# Fitting a nanobody to a helix-turn-helix protein

How do you grip a surface where greasy side chains sit right beside charges and exposed backbone? Covering hydrocarbon pays, but a polar group stripped of its water needs a new partner. That was the problem posed by our target, an HTH cro/C1-type domain-containing protein from Bacteroidota.

The target sequence: MEEDENEELVKLGKRIRQLRKFRKLTQLDLEVISGIDNSDISRIEHGKNIAIKSLFKLASALGVKSKDFFDYDGDLPLD

The starting nanobody: QVQLQESGGGLVQPGGSLRLSCAASGTDIRRDMLGWYRQAPGKERELVASINGYGERGYAESVEGRFTISRDNVKNTLYLQMNSLKPEDTAMYYCRDFEKDSWGQGTQVTVSS

Predicted starting complex, target first:
């Protein structure tokens, strides 16, 4: 994509999606919980640049710590 | 075993109000993220309101301004106050504890014109 193809953002987006699916939340569910528009959530999951405030909202909504988004090879939370 | 039990559903006319309750037994839900889902016939279940352990609340656009989620920590109970009810609010309403991935059995809300 032209906007932002940073490989780190792609890894972050995949991790966010992984954690969302682990919590069995749809993107619409996550919109309700986080206040972030579901179309933005979809783009973020595909590597769109994200404001740090939005990342904090996603961490709160998914019940994880912000650092867990950067643990690309890490285990899924719940322990 | 965590058990969530909804109550307070019923038949109501458009413009009316209902308050749903979700009582928890077997565990403390005071610090958990909780939510209310609804499912109308032939539709997918949708989240309409959420509340986290800090009291921050979120609402689906379709219910914002009409529904209020709240928690009574003394009674270990989640509530949904539904005002200005519309026929499209007709659905089975479920409470969910997101932290424990626990669901109630549901309570029917029917808004009849």
């Amino acid at each position: 994509m032209e906007e932002d193809e940073n490989e780190e953002l792609v890894k972050l987006g995949k991790r966010i999606r992984q954690l969302r699916k682990f919590r069995k939340l749809t993107q619409l569910d996550l919109e309700v919980i986080s206040g972030i528009d579901n179309s933005d959530i979809s783009r973020i999951e595909h590597g769109k640049n994200i404001a740090i405030k939005s990342l904090f909202k996603l961490a709160s909504a998914l019940g994880v710590k912000s650092k867990d988004f950067f643990d690309y090879d890490g285990d899924l939370p719940l322990d | 075993q965590v058990q969530l039990q909804e109550s307070g559903g019923g038949l109501v006319q458009p413009g009316g109000s209902l308050r749903l309750s979700c009582a928890a037994s077997g565990t403390d839900i005071r610090r958990d993220m909780l939510g209310w889902y609804r499912q109308a016939p032939g539709k997918e279940r949708e989240l309409v309101a959420s509340i986290n352990g800090y009291g921050e609340r979120g609402y689906a656009e379709s219910v914002e301004g009409r529904f209020t989620i709240s928690r009574d920590n003394v009674k270990n109970t989640l509530y949904l106050q539904m005002n200005s009810l519309k026929p499209e609010d007709t659905a089975m309403y479920y409470c969910r504890d997101f932290e424990k991935d626990s669901w109630g059995q549901g309570t029917q809300v029917t808004v009849s014109s």

Every structure and binding outcome here was predicted from a model, not measured. Residues are numbered sequentially along each chain, not by an antibody scheme.

At the start, the binder's framework residue Leu47 lay against target Asp29, Val32 and Ile33, while its Tyr37 touched and hydrogen-bonded to Asp29. In CDR1, Met33 rested on target Ile33 and Ala61. In CDR3, Arg96 hydrogen-bonded to the backbone of target Arg23, Phe98 covered target Leu25 and Ile33, and Asp101 formed a salt bridge with target Lys24. A script chose the swaps, and each mutant was compared with the best design so far, which I'll call the reference.

## 1. Ser50 to Gly and Arg96 to Asn

Versus the reference, this double mutant was predicted to be a far weaker binder. Ser50, in CDR2, had grazed target Val32 and Ile33, and Arg96 had held the target backbone. The mutant could not be placed reliably, and this comparison alone could not divide the blame.

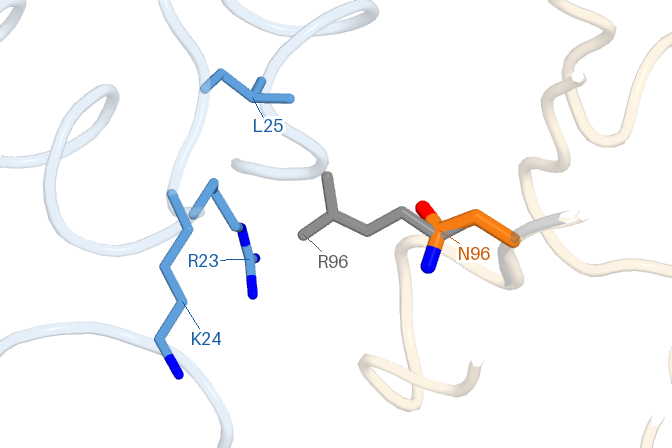
Arg96 to Asn, laid onto the reference pose, with the old side chain gray, the new one orange, and target Arg23, Lys24 and Leu25 blue. In every panel, a dashed line is a polar contact in that particular model; only those that persist from model to model count as bonds in the text.

## 2. Arg96 to Asp

With Arg96 to Asp, predicted binding deteriorated sharply. No dependable pose emerged. Aspartate is short, negative and unable to donate a side-chain hydrogen bond, so it presumably could not replace arginine's link to target Arg23.

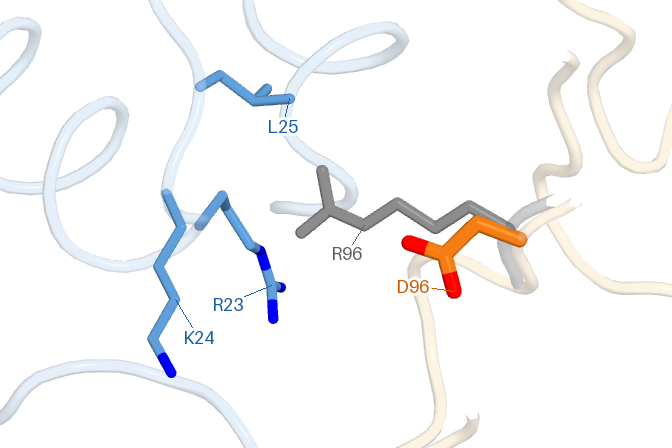
Arg96 to Asp, laid onto the reference pose beside target Arg23, Lys24 and Leu25.

## 3. Arg96 to Tyr

The binder bearing Arg96 to Tyr was predicted to stick far worse than the reference. Its position was uncertain. Tyrosine can donate a hydrogen bond, but its rigid ring may not aim that donor at the target backbone.

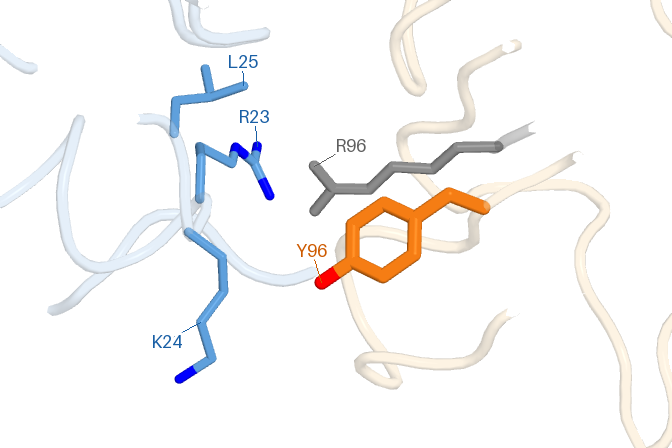
Arg96 to Tyr, near target Arg23, Lys24 and Leu25.

## 4. Arg96 to Gln

Arg96 to Gln was expected to weaken binding greatly. Even this flexible donor gave no trustworthy pose, suggesting that arginine's reach or charge mattered too.

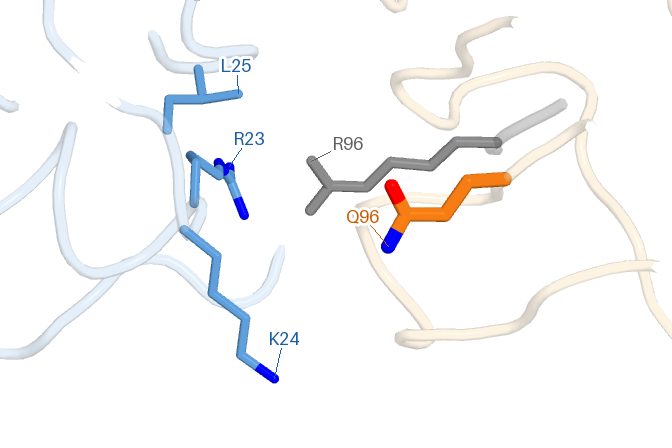
Arg96 to Gln, with target Arg23, Lys24 and Leu25.

## 5. Glu56 to Asn and Phe98 to Met

Together, these swaps left the modelled binder holding on far less tightly. Glu56, in CDR2, had only brushed target Ser60, whereas Phe98 had covered target Leu25 and Ile33. It was tempting to blame the lost ring, but neither swap was isolated, and the new contacts were unresolved.

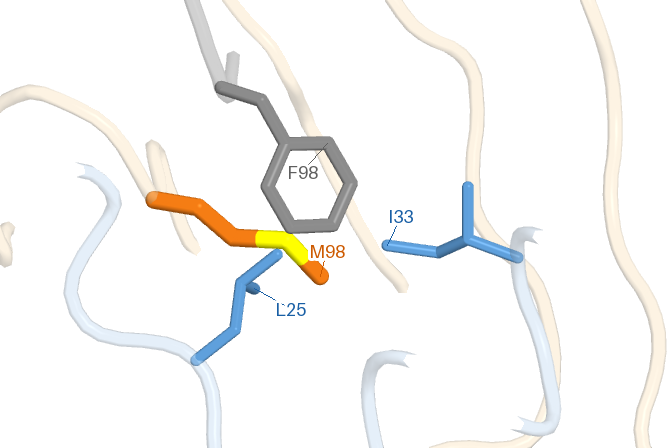
Phe98 to Met, beside target Leu25 and Ile33.

## 6. Ser50 to His

Against the reference, the Ser50 to His mutant was computed to be much the weaker binder. It found no convincing pose. A polar ring may have been hard to accommodate where serine had just reached target Val32 and Ile33.

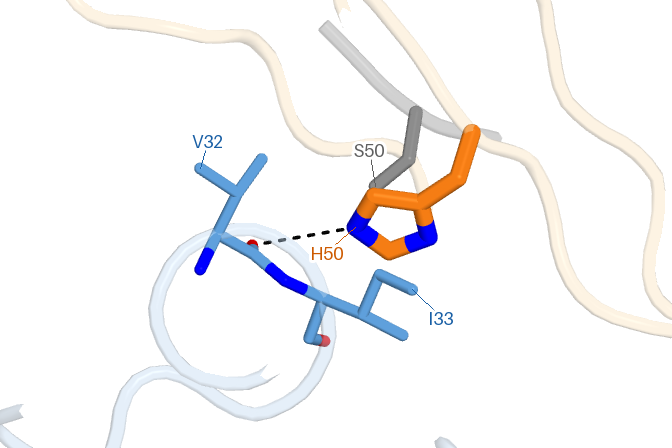
Ser50 to His, near target Val32 and Ile33.

## 7. Ser50 to Gly

With Ser50 to Gly alone, predicted binding deteriorated, though less than when Arg96 had changed too. The pose was again uncertain. Glycine cannot crowd anything, so perhaps it gave up serine's light contact or loosened the binder's backbone.

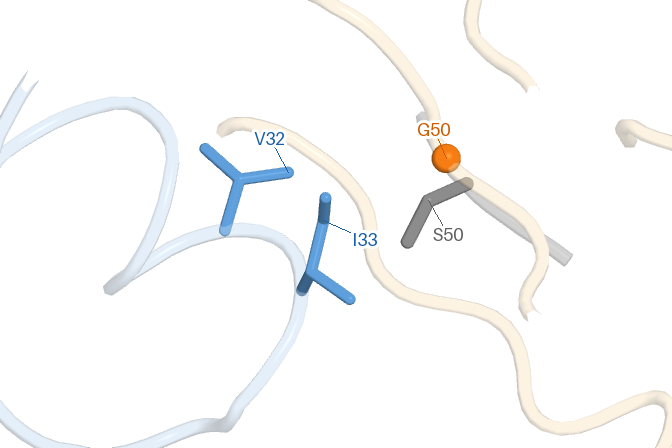
Ser50 to Gly, with target Val32 and Ile33.

## 8. Ser50 to Tyr

The binder carrying Ser50 to Tyr stuck worse than the reference in the prediction. Its contacts could not be assigned. Serine had now beaten glycine and both rings, suggesting that a small side chain suited this spot. Size was not everything, though, since tyrosine cost less than the smaller histidine.

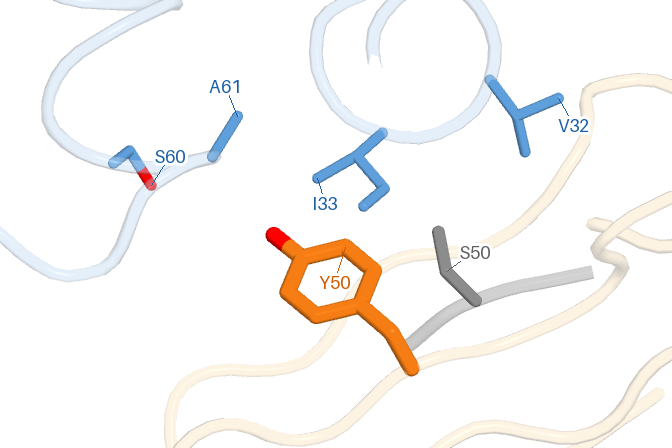
Ser50 to Tyr, among target Val32, Ile33, Ser60 and Ala61.

## 9. Asn52 to Asp

Asn52 to Asp, in CDR2, was expected to weaken binding severely. Asparagine had skimmed target Ser60, and the mutant had no reliable placement. These side chains have nearly the same shape, so the likely trouble was a negative charge losing water without gaining a partner.

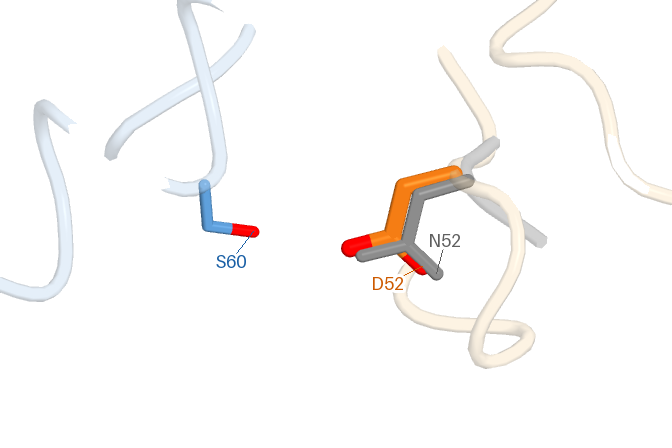
Asn52 to Asp, laid onto the reference pose near target Ser60.

## 10. Glu56 to Leu

Glu56 to Leu left the binder with a looser predicted grip. Glutamate's faint contact with target Ser60 did not explain the loss, and leucine's contacts were unresolved. The starting design was still the reference.

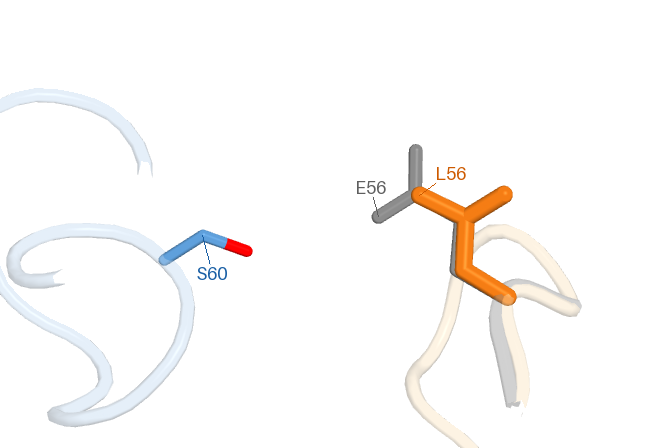
Glu56 to Leu, laid onto the reference pose beside target Ser60.

## 11. Phe98 to Ile

Versus the reference, the Phe98 to Ile mutant was predicted to be the stronger binder, and it became the new reference. Isoleucine stayed against target Leu25 but let go of Ile33, and binder Tyr37 lost its hydrogen bond and packing with target Asp29. Those losses hardly explained a gain. Possibly a compact, branched side chain fitted Leu25 better than a ring or a flexible methionine.

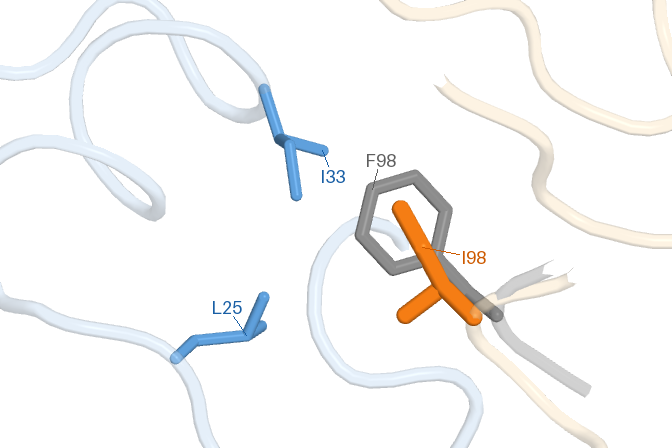
Phe98 to Ile, with target Leu25 and Ile33.

## 12. Met33 to Tyr

With Met33 to Tyr, computed binding fell far below the reference. The binder's methionine had nestled against target Ile33 and Ala61, whereas the mutant had no settled pose. A stiff ring probably could not adapt to that surface as methionine did.

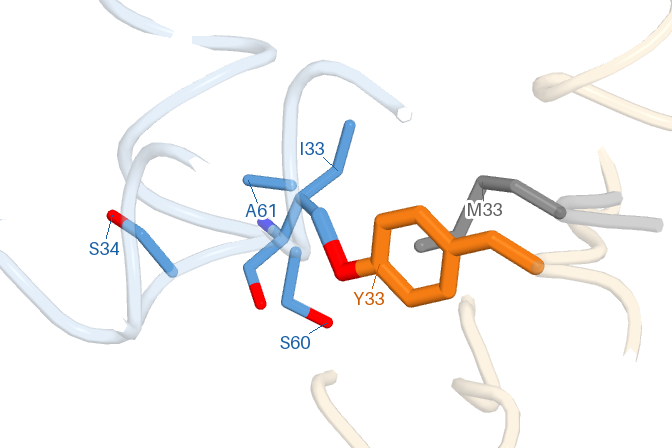
Binder Met33 to Tyr, near target Ile33, Ser34, Ser60 and Ala61.

## 13. Arg31 to Glu and Glu99 to Thr

The binder bearing both swaps was predicted to stick better than the reference, so both were carried forward. Position 31, in CDR1, had no lasting target contact before or after. In CDR3, Glu99 had made a backbone hydrogen bond to target Arg23, while threonine only grazed Arg23 and Asp79.

Elsewhere, binder Tyr37 regained its hydrogen bond and packing with target Asp29, and binder Met33 exchanged target Ile33 for Gly63. The interface may have settled differently, but neither swap could claim the credit alone.

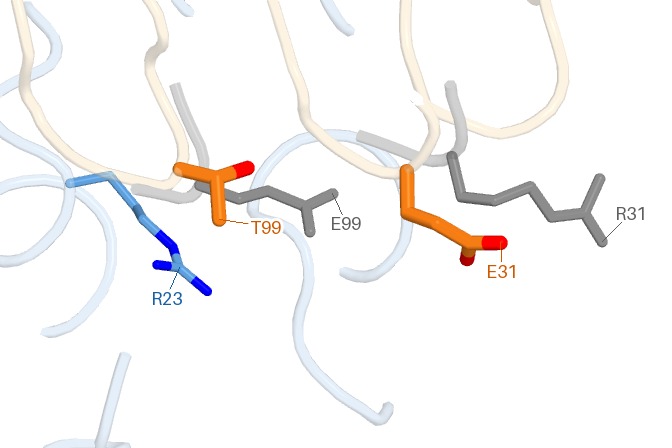
Glu99 to Thr and Arg31 to Glu, with target Arg23.

## 14. Arg96 to Gln

On this reference, Arg96 to Gln was again expected to weaken binding greatly. Arginine had been hydrogen-bonding to the backbone of target Arg23 and Lys24. Glutamine made no persistent contact, and binder Met33 lost its hold on target Gly63. This supported the idea that the backbone site needed a long, positive donor.

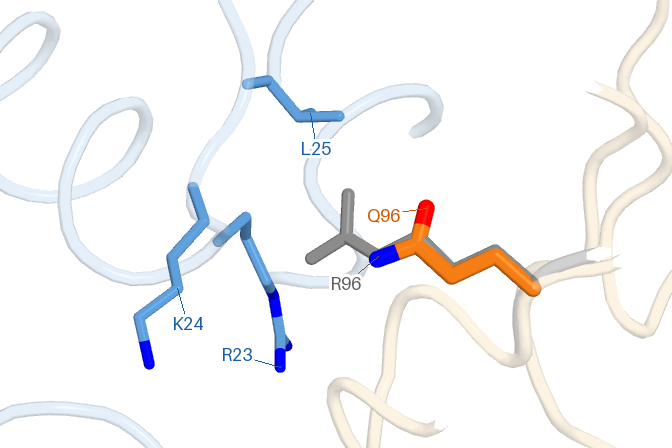
Arg96 to Gln, beside target Arg23, Lys24 and Leu25.

## 15. Met33 to Thr

Met33 to Thr left the modelled binder attached less tightly. Methionine had pressed against target Leu62 and Gly63, whereas threonine only brushed target Ile33, Ser60 and Ala61. Binder Ser50 gained packing on target Ile33, evidently too little to compensate. Taken with the tyrosine result, this suggested a need for both length and flexibility.

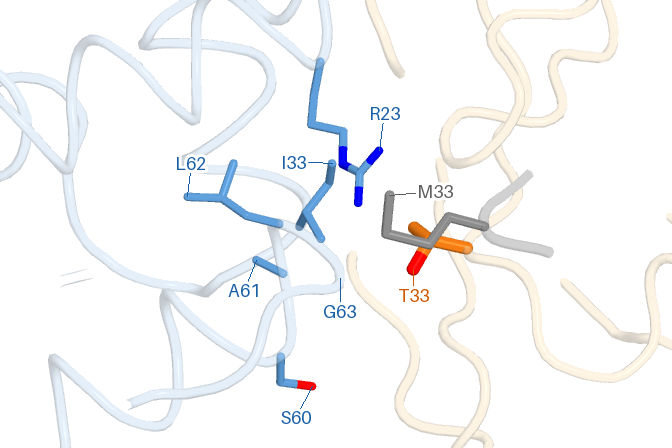
Binder Met33 to Thr, among target Arg23, Ile33, Ser60, Ala61, Leu62 and Gly63.

## 16. Asn52 to Ile

Compared with the reference, the Asn52 to Ile mutant was computed to be the stronger binder, and the swap was kept. Where asparagine had scarcely reached target Ser60, isoleucine sat against both Ser60 and Ile33. Binder Met33 also gained contact with target Arg23. Hydrocarbon apparently suited this partly greasy patch, which would also account for aspartate's poor showing.

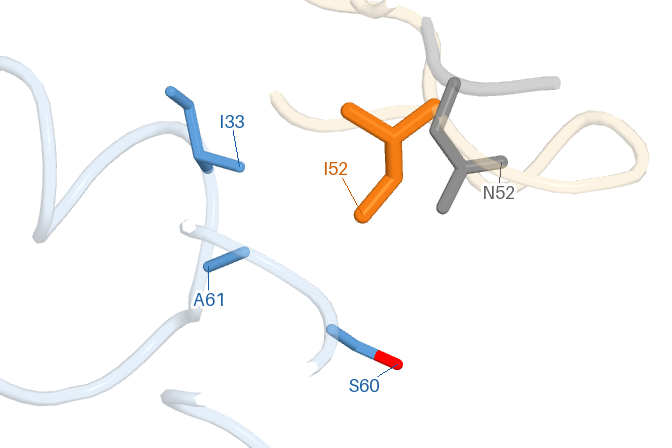
Asn52 to Ile, with target Ile33, Ser60 and Ala61.

## 17. Asp28 to Leu

With Asp28 to Leu, in CDR1, predicted binding held about steady, and the swap was not kept. Neither side chain engaged the target consistently, so the added hydrocarbon probably had nothing to cover. Binder Thr99 gained packing against target Asp79 without clear benefit.

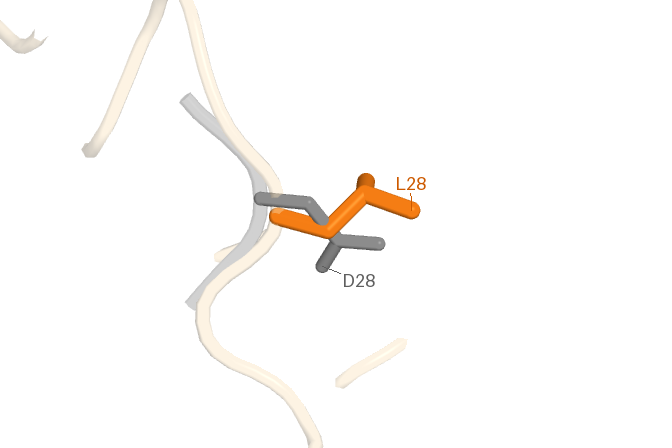
Asp28 to Leu, with no target residue close enough to draw.

## What this target wants

The best design combined Arg31 to Glu, Asn52 to Ile, Phe98 to Ile and Glu99 to Thr. It was predicted to bind far better than the start, with a confidently modelled interface.

Its sequence: QVQLQESGGGLVQPGGSLRLSCAASGTDIREDMLGWYRQAPGKERELVASIIGYGERGYAESVEGRFTISRDNVKNTLYLQMNSLKPEDTAMYYCRDITKDSWGQGTQVTVSS

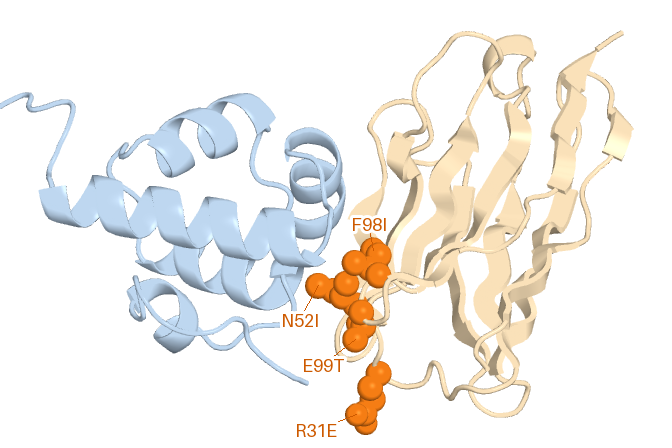
The final complex, with the target pale blue, the binder pale orange and the side chains that differ from the start as orange spheres.

So what did the predictions favor? On the polar side, they favored arginine at binder position 96, reaching the backbone of target Arg23 and Lys24. Binder Asp101 paired with target Lys24, and binder Tyr37 with target Asp29, though neither was ever swapped.

For packing, they favored flexible methionine at binder position 33, against target Arg23, Leu62 and Gly63. They preferred branched isoleucine at 52, against target Ile33 and Ser60, and at 98, against target Leu25. Binder Leu47, also untested, covered target Asp29, Val32 and Ile33.

The predictions argued against replacing the binder's Arg96, and against tyrosine or threonine at 33, glycine or rings at 50, a negative charge at 52, and leucine at 56. Added hydrocarbon seemed to pay only where the target offered a surface that fitted it.